# A minibinder against a phenylalanine on a Cro/C1-type protein

A phenylalanine stood at the centre of the site, on a helix that also carried small alanines and long, positively charged lysines. The target was a Cro/C1-type HTH DNA-binding domain-containing protein from Selenomonas ruminantium, and the binder was a helical protein of 69 residues. All structures and binding effects described here came from computational prediction, and none was measured.

Target sequence: MFFKLNSCYTIDGVMELFDVKHTTKGMMGSANLRTRELTERFNMVADSNYSAQAIDYKIKNRKLKAVDFAIICDICGFEMWYRDRATDALLMALPIEKQLKFIMAAKKMTQEELRQIVTERTGKNISRSSISAKITGENVTVMELQVMADILGCDLKVYQRGTKNDGIEAIF

Starting binder sequence: MTEKEIEKVLDKIFDDFIDALNNDTFTAKQIEELKEKYQKKYPGAKEAIKFYLYGVFNIYKKLMGIQDQ

Folding the sequences together gives this model.
Amino acid sequence: MFFKLNSCYTIDGVMELFDVKHTTKGMMGSANLRTRELTERFNMVADSNYSAQAIDYKIKNRKLKAVDFAIICDICGFEMWYRDRATDALLMALPIEKQLKFIMAAKKMTQEELRQIVTERTGKNISRSSISAKITGENVTVMELQVMADILGCDLKVYQRGTKNDGIEAIF
Amino acid sequence: MTEKEIEKVLDKIFDDFIDALNNDTFTAKQIEELKEKYQKKYPGAKEAIKFYLYGVFNIYKKLMGIQDQ
């Protein structure tokens, strides 16, 4: 029996939180990239100097930042999108801040309401400054972004570039 | 106007759009009012302003399941 954020009781309610490690490995396989090659490209894009072991740790760890995951997606030829569960509308997930603010405003979700629900679901007391920083996209993890999307009635999805289902344009 | 200058205008428009959504449901009339306001202030960005606002409004309508009227 499953309980969902948009429903307190339905057994068929399903949260579509993807496994970050499994998804990343799938994207790498599709792009024919090993961790070493991914790391080289990541360092060029991010102007960083991580070892392959450090990148592998980021992929395996629930603390992978959404901005780092977005770089990995881009390297592998994929894009992050939101899919609204009620309307099937697709929105690009980037840039994180503008897209979150748009969805929150459209759905009448205040920052304080989001903070309270995230706190309840994660079991961690999230301060007002902390939720504000996560909404900017700079310090939000992929897992947290997925939780926030779910609260907003959306699923965070990863699609291979050039295989868009509906051709929905990003909000800038 | 440069691309960077246009981007800053569009950022201002986005903020106004978000403020309007937070206060009420956004209508086609409000989109036209925002378009005219910014086109008058920034005539060098006239087409960019139009395409941006119509695009954002279309996405809003799809997200909320609203049909054109």
């Amino acid at each position: 029996m499953f309980f969902k954020l948009n429903s307190c009781y339905t057994i068929d309610g399903v949260m579509e939180l993807f496994d970050v490690k499994h998804t990343t490995k799938g994207m790498m396989g599709s792009a024919n990239l090993r961790t070493r090659e991914l790391t080289e490209r990541f360092n060029m894009v991010a102007d960083s100097n991580y070892s392959a072991q450090a990148i592998d740790y980021k992929i395996k760890n629930r603390k992978l930042k959404a901005v780092d995951f977005a770089i990995i997606c881009d390297i592998c030829g994929f894009e992050m999108w939101y899919r609204d569960r009620a309307t099937d509308a697709l929105l690009m997930a980037l840039p994180i801040e503008k897209q979150l603010k748009f969805i929150m405003a459209a759905k009448k979700m205040t920052q304080e309401e989001l903070r309270q629900i995230v706190t309840e679901r994660t079991g961690k007391n999230i301060s007002r400054s902390s939720i504000s920083a996560k909404i900017t996209g700079e310090n939000v993890t992929v897992m947290e972004l997925q939780v926030m999307a779910d609260i907003l009635g959306c699923d965070l999805k990863v699609y291979q570039r050039g295989t868009k289902n509906d051709g929905i344009e990003a909000i800038f | 106007m440069t691309e960077k200058e246009i981007e800053k205008v569009l950022d201002k428009i986005f903020d106004d759009f978000i403020d309007a959504l937070n206060n009420d449901t956004f209508t086609a009339k409000q989109i036209e009012e925002l378009k005219e306001k910014y086109q008058k202030k920034y005539p060098g960005a006239k087409e960019a302003i139009k395409f941006y606002l119509y695009g954002v409004f279309n996405i809003y309508k799809k997200l909320m399941g609203i049909q054109d009227q």

The binder's first helix laid Phe14, Phe17 and Ile18 against that phenylalanine, the target's Phe102, with Leu21 nearby and Asp11 forming a salt bridge to the target's Lys98. Its third helix brought Ile59, Tyr60 and Leu63 to the same ring. Every replacement below was made in the binder, starting from the best design so far.

## 1. Phe14Tyr

The predicted grip of the Phe14Tyr variant on the target loosened. In the first helix, Phe14 had packed against the target's Lys98 and Phe102. Tyrosine stayed against Lys98 and hydrogen-bonded to its backbone, but left Phe102. The new bond may not have repaid the cost of taking a hydroxyl out of water, and phenylalanine was retained.

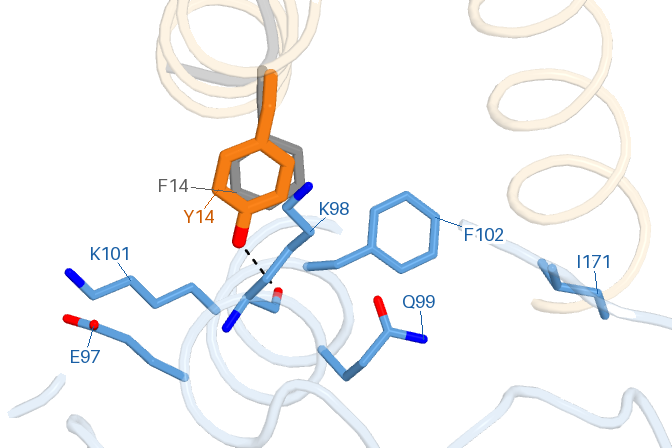
Phe14Tyr near the target's Lys98, Lys101 and Phe102, with the old side chain in gray, the new one in orange and target residues in blue. Each close-up shows one of several predicted models, with close polar atoms joined by dashes; the discussion ignores those that don't recur across predictions.

## 2. Leu21Gln

Leu21Gln was expected to weaken binding greatly. Leucine, further along the first helix, had covered the target's Ala105 and Ala106 and made a backbone hydrogen bond to Lys108. Glutamine kept only Ala105, and the binder's Ile18 lost its packing too. A polar amide was probably a poor cover for alanine methyl groups, and leucine stayed.

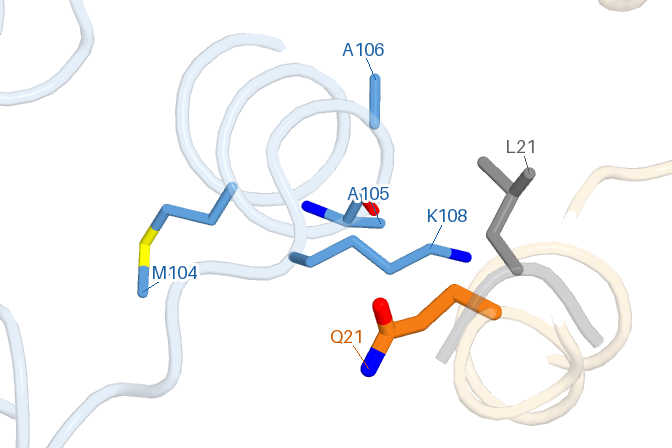
Leu21Gln beside the target's Ala105, Ala106 and Lys108.

## 3. Tyr60Val

In comparison with the best design so far, the binder carrying Tyr60Val showed a large loss of predicted affinity. Tyrosine had reached from the third helix to the target's Phe102 and Ala106. Valine was presumably too short to span both. The variant could not be placed reliably on the target and was dropped.

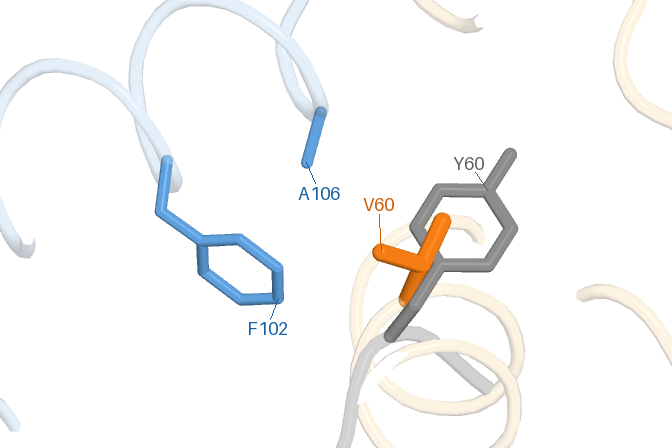
Tyr60Val with the target's Phe102 and Ala106.

## 4. Ile18Glu and Leu63Lys

The variant with Ile18Glu and Leu63Lys looked, in the model, like a far worse binder and was set aside. Ile18 had rested on the target's Phe102 and Ala105, and Leu63 on its Asp84 and Phe102. No trustworthy bound arrangement emerged. Both replacements put a charge against largely nonpolar surface, so either could have been responsible.

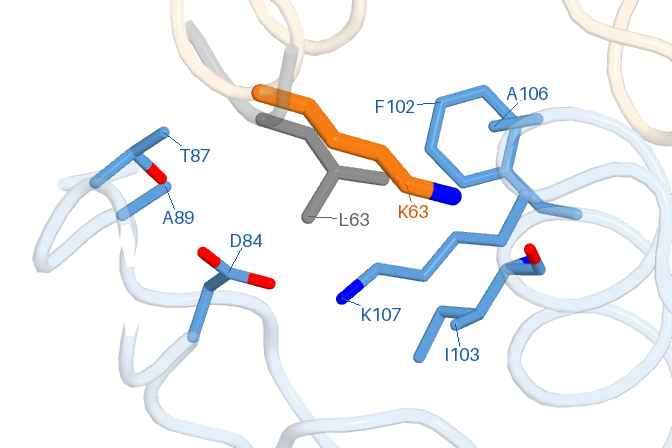
Leu63Lys, overlaid on the earlier design's pose, near the target's Asp84, Thr87 and Phe102.

## 5. Asp11Trp and Leu63Val

The binder was changed by Asp11Trp and Leu63Val, and severe impairment of binding was predicted. Tryptophan could not reproduce the aspartate's salt bridge to the target's Lys98, while valine offered less reach than leucine toward its Asp84 and Phe102. The complex was too uncertain to separate these effects, and neither replacement was kept.

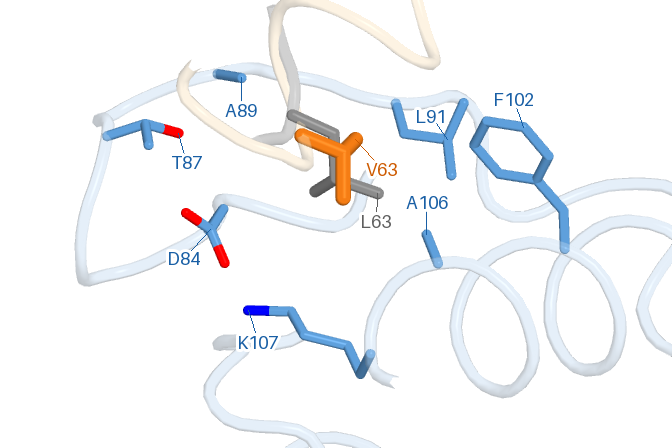
Leu63Val among the target's Asp84, Thr87, Leu91 and Phe102.

## 6. Phe14Ile and Leu21Val

With Phe14Ile and Leu21Val together, modelled binding suffered badly. The original residues had covered the target's helix from Lys98 to Ala106. Both newcomers were nonpolar, but they were smaller and branched close to the backbone, which suggested that hydrophobicity without the proper shape was insufficient. With no dependable binding geometry to implicate one or the other, the pair was discarded.

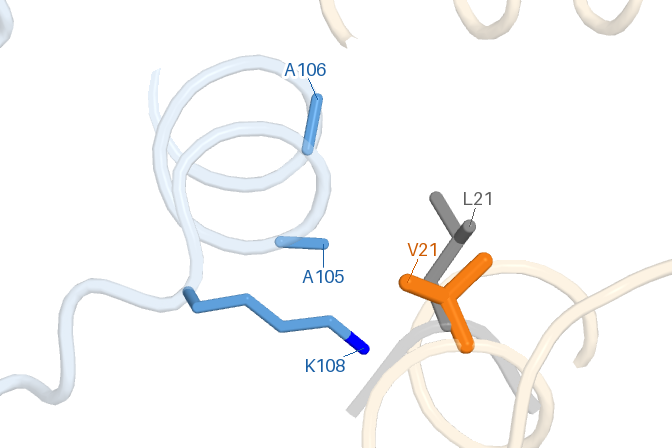
Leu21Val facing the target's Ala105, Ala106 and Lys108.

## 7. Leu63Asp and Gly65Pro

The computed grip of the variant with Leu63Asp and Gly65Pro loosened drastically, and it was not carried forward. Aspartate put a negative charge where leucine had touched the target's acidic Asp84. Proline stiffened the loop after the third helix, where glycine had only grazed the target's Thr87. Repulsion and backbone strain were both plausible, but no clear complex was obtained to distinguish them.

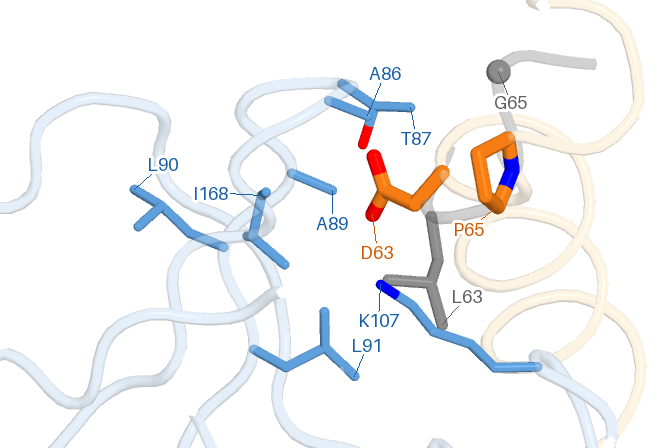
Leu63Asp and Gly65Pro, overlaid on the earlier design's pose, near the target's Thr87, Ala89 and Leu91.

## 8. Val56Thr and Ile59Ala

Val56Thr and Ile59Ala together were expected to improve binding. In the third helix, Val56 had hardly reached the target, whereas Ile59 had pressed against its Leu91, Phe102 and the stretch from Glu169 to Ile171. Afterwards, Ala59 touched only the target's Ile171, and Thr56 packed on Phe102.

Removing bulk may have let the helix settle more comfortably, although neither replacement was tested alone. This variant became the best design so far.

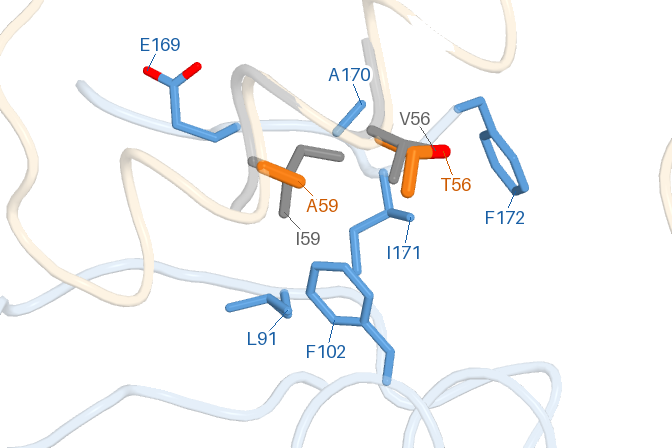
Val56Thr and Ile59Ala with the target's Leu91, Phe102, Glu169 and Ile171.

## 9. Leu63Asn

Compared with the best design so far, the binder carrying Leu63Asn showed a steep loss of predicted affinity and had no convincing placement on the target. Leu63 had by now nestled among the target's Asp84, Leu91, Phe102 and Ile103, with its backbone hydrogen-bonded to Thr87. Asparagine was similar in size but polar. This single replacement suggested that the pocket needed leucine's nonpolar bulk, consistent with the earlier lysine, valine and aspartate variants. Leucine remained.

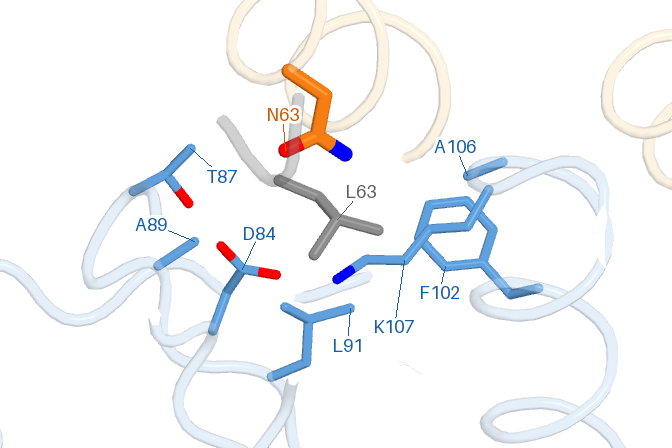
Leu63Asn, overlaid on the earlier design's pose, among the target's Asp84, Thr87, Leu91 and Phe102.

## 10. Phe51Glu

The Phe51Glu variant looked like neither a better nor a worse binder in the prediction. Although it belonged to the third helix, position 51 made no lasting contact with the target as either residue. That probably explained why so large a chemical change mattered so little. It was not adopted.

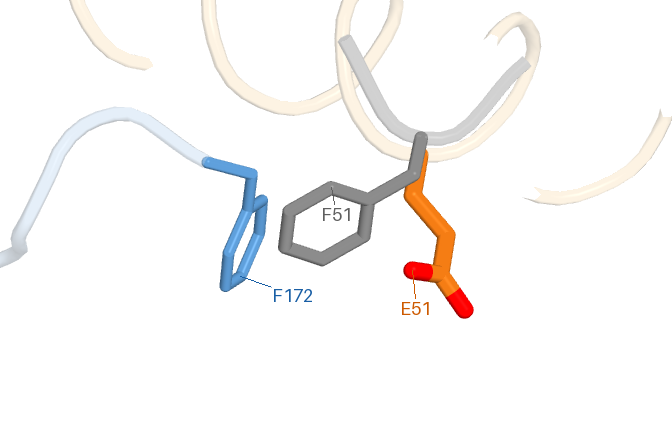
Phe51Glu and the target's Phe172.

## 11. Phe17Met

The binder was changed by Phe17Met, and the computed result was enhanced binding. Phe17 had packed on the target's Phe102, whereas methionine had no persistent target contact. The binder's Leu21 now met Phe102, while Phe14 and Leu63 left it, and Leu63 also left the target's Ile103.

The contacts alone did not explain the gain, though a flexible side chain may have eased crowding around the ring. The variant became the best design so far.

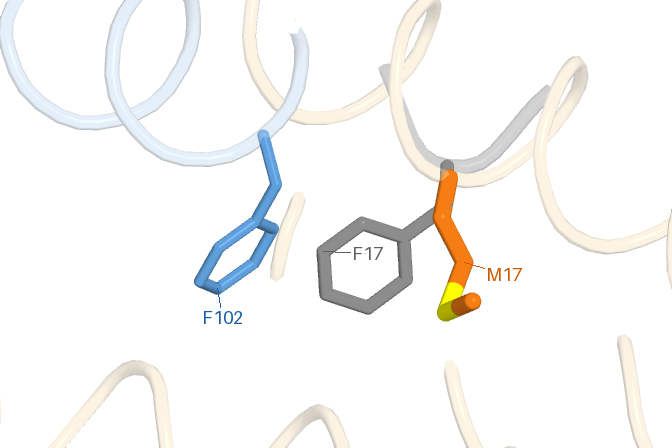
Phe17Met beside the target's Phe102.

## 12. Tyr52Trp and Asn58His

With Tyr52Trp and Asn58His, both in the third helix, predicted binding suffered. Tryptophan packed on the target's Phe172 as tyrosine had, and position 58 merely brushed the target before and after. The first helix gained contacts, but Thr56 lost the target's Phe102. The larger side chains may have shifted the binder, and the pair was rejected without either being singled out.

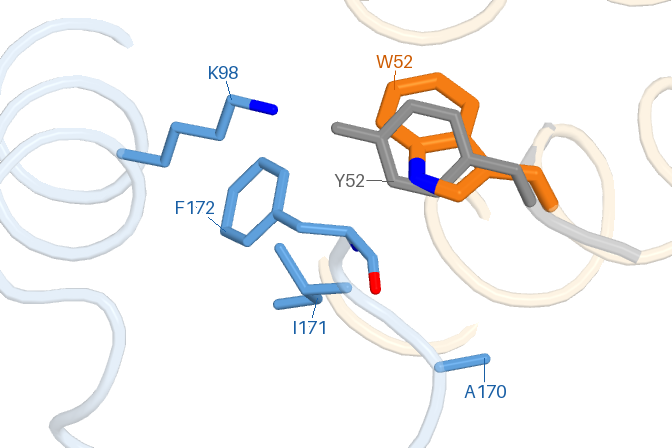
Tyr52Trp near the target's Lys98, Ile171 and Phe172.

## 13. Leu21Glu and Asn58Ser

The modelled grip of the variant with Leu21Glu and Asn58Ser loosened sharply. Glutamate kept leucine's contacts with the target's Phe102, Ala105 and Lys108, and even added a hydrogen bond to the backbone of Ala106. Serine gave up only a glancing contact with the target's Glu169. Burying a carboxylate was the likelier cost, though it was not isolated, and both replacements were dropped.

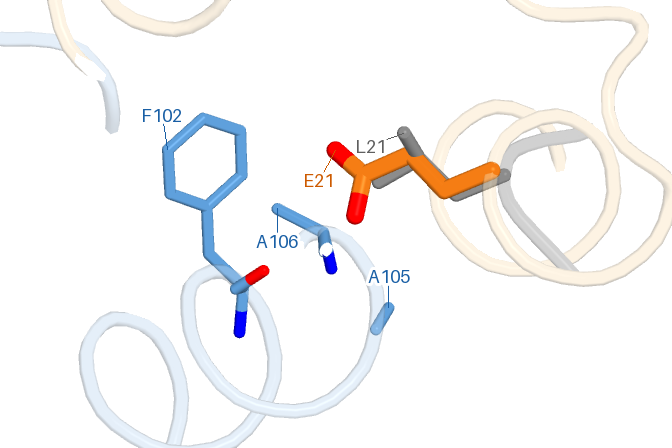
Leu21Glu against the target's Phe102, Ala105 and Ala106.

## 14. Thr56Ile and Met64Trp

Thr56Ile with Met64Trp was expected to weaken binding severely. Thr56 had packed on the target's Phe102, and Met64, at the end of the third helix, on its Ala106. Both replacements added bulk where the surfaces already met, so either may have caused crowding. The model found no reliable fit, and the pair was abandoned.

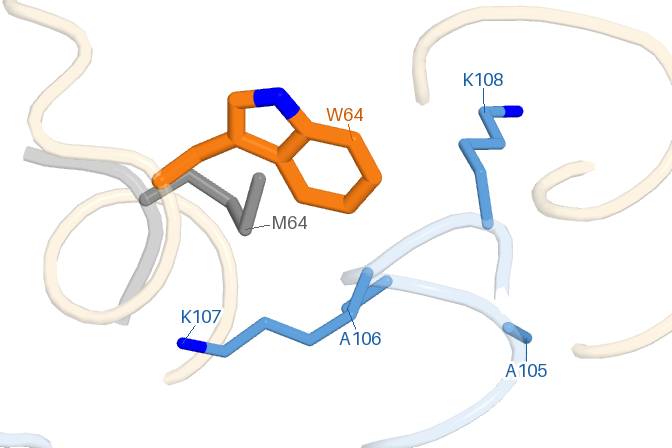
Met64Trp near the target's Ala105, Ala106, Lys107 and Lys108.

## 15. Leu21Gln

In comparison with the best design so far, the binder carrying Leu21Gln showed a loss of computed affinity, milder than in step 2. This time glutamine preserved leucine's contacts and added a hydrogen bond to the backbone of the target's Ala106. As with glutamate, the bond apparently failed to compensate for a polar group against the target's Phe102 and Ala105. Leucine was kept.

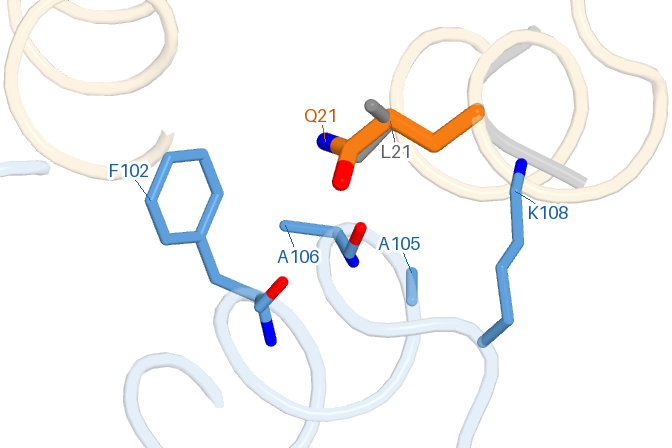
Leu21Gln with the target's Phe102, Ala105, Ala106 and Lys108.

## 16. Phe51Lys

The Phe51Lys variant was predicted to be neither a better nor a worse binder, and was not taken up. Like phenylalanine, lysine formed no steady contact with the target. Position 51 had now tolerated either charge, as might be expected outside the interface.

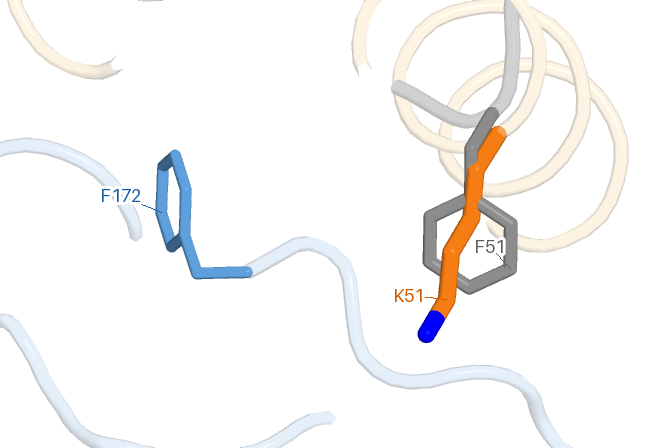
Phe51Lys and the target's Phe172.

## 17. Tyr60Val

The binder was changed by Tyr60Val, and impaired binding was predicted, though less severely than in step 3. Valine still touched the target's Phe102 but missed Ala106. Contacts shifted along the first helix, Tyr52 left the target's Phe172, and Leu63 lost its backbone bond to the target's Thr87. The tyrosine ring seemed to help seat the whole third helix, and it was retained.

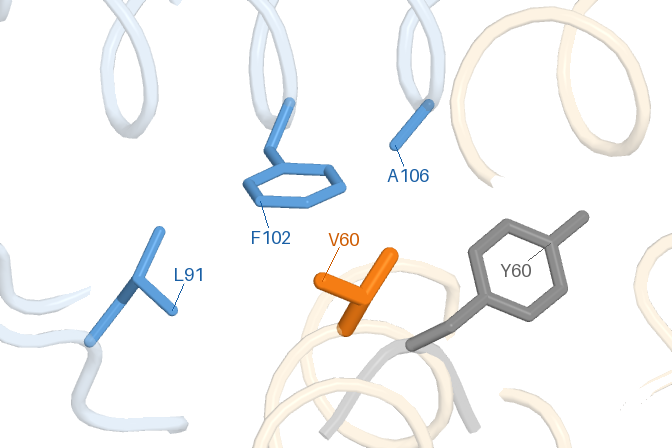
Tyr60Val near the target's Leu91, Phe102 and Ala106.

## 18. Tyr52Val and Lys62Arg

With Tyr52Val and Lys62Arg, modelled binding was essentially unaffected. Valine only skimmed the target's Phe172, on which tyrosine had packed. Arginine kept the backbone hydrogen bond to the target's Thr87 but lost lysine's salt bridge to Glu169. Meanwhile, the binder's Ala59 and Leu63 gained packing on the target's Phe102 and Ile103, respectively. Either the lost contacts mattered little or the new ones offset them. The pair was not adopted.

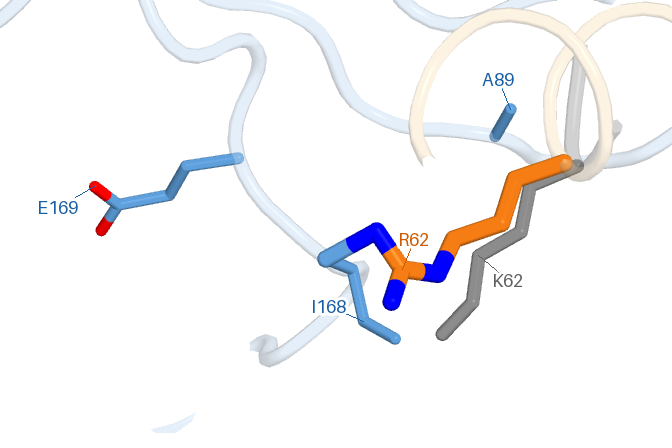
Lys62Arg near the target's Ala89, Ile168 and Glu169.

## The final design and what the target favored

The best design overall came from step 11 and carried Phe17Met, Val56Thr and Ile59Ala. It was predicted to bind far better than the starting design, with a confidently modelled interface.

Final binder sequence: MTEKEIEKVLDKIFDDMIDALNNDTFTAKQIEELKEKYQKKYPGAKEAIKFYLYGTFNAYKKLMGIQDQ

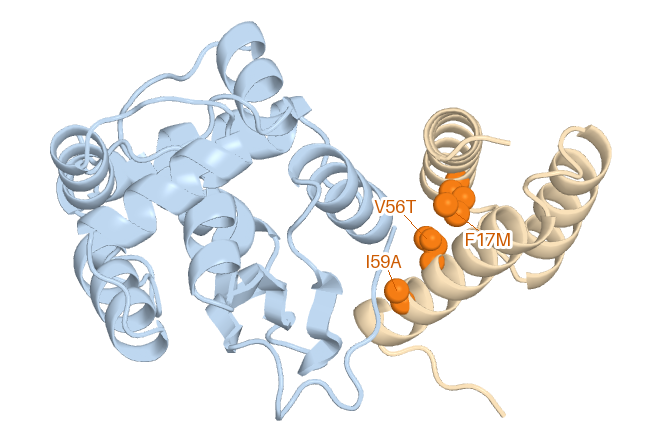
The final complex, with the target in pale blue, the binder in pale orange and the side chains that differ from the start as orange spheres.

The predictions favored a well-fitted nonpolar cover for the target's Phe102, Ala105 and Ala106, with leucine at binder position 21 and the long aromatic reach of tyrosine at 60. They also favored leucine at 63, finally lodged against the target's Asp84, Leu91 and Lys107, and phenylalanine at 14, against its Lys98 and Lys101. The binder's Ile18 and Met64 completed the cover, although neither was tested alone.

Around this core, the binder's Asp11, Asp24 and Lys62 formed salt bridges to the target's Lys98, Lys108 and Glu169, respectively, but their individual worth was not established. Position 51 accepted either charge, and 52 and 62 tolerated a joint change.

More bulk was not always better: the predictions preferred flexible methionine at 17 and the small pairing of threonine at 56 with alanine at 59. They argued against shortening Tyr60, making Leu63 polar, and adding polar groups at 14 or 21, even when these brought a new hydrogen bond.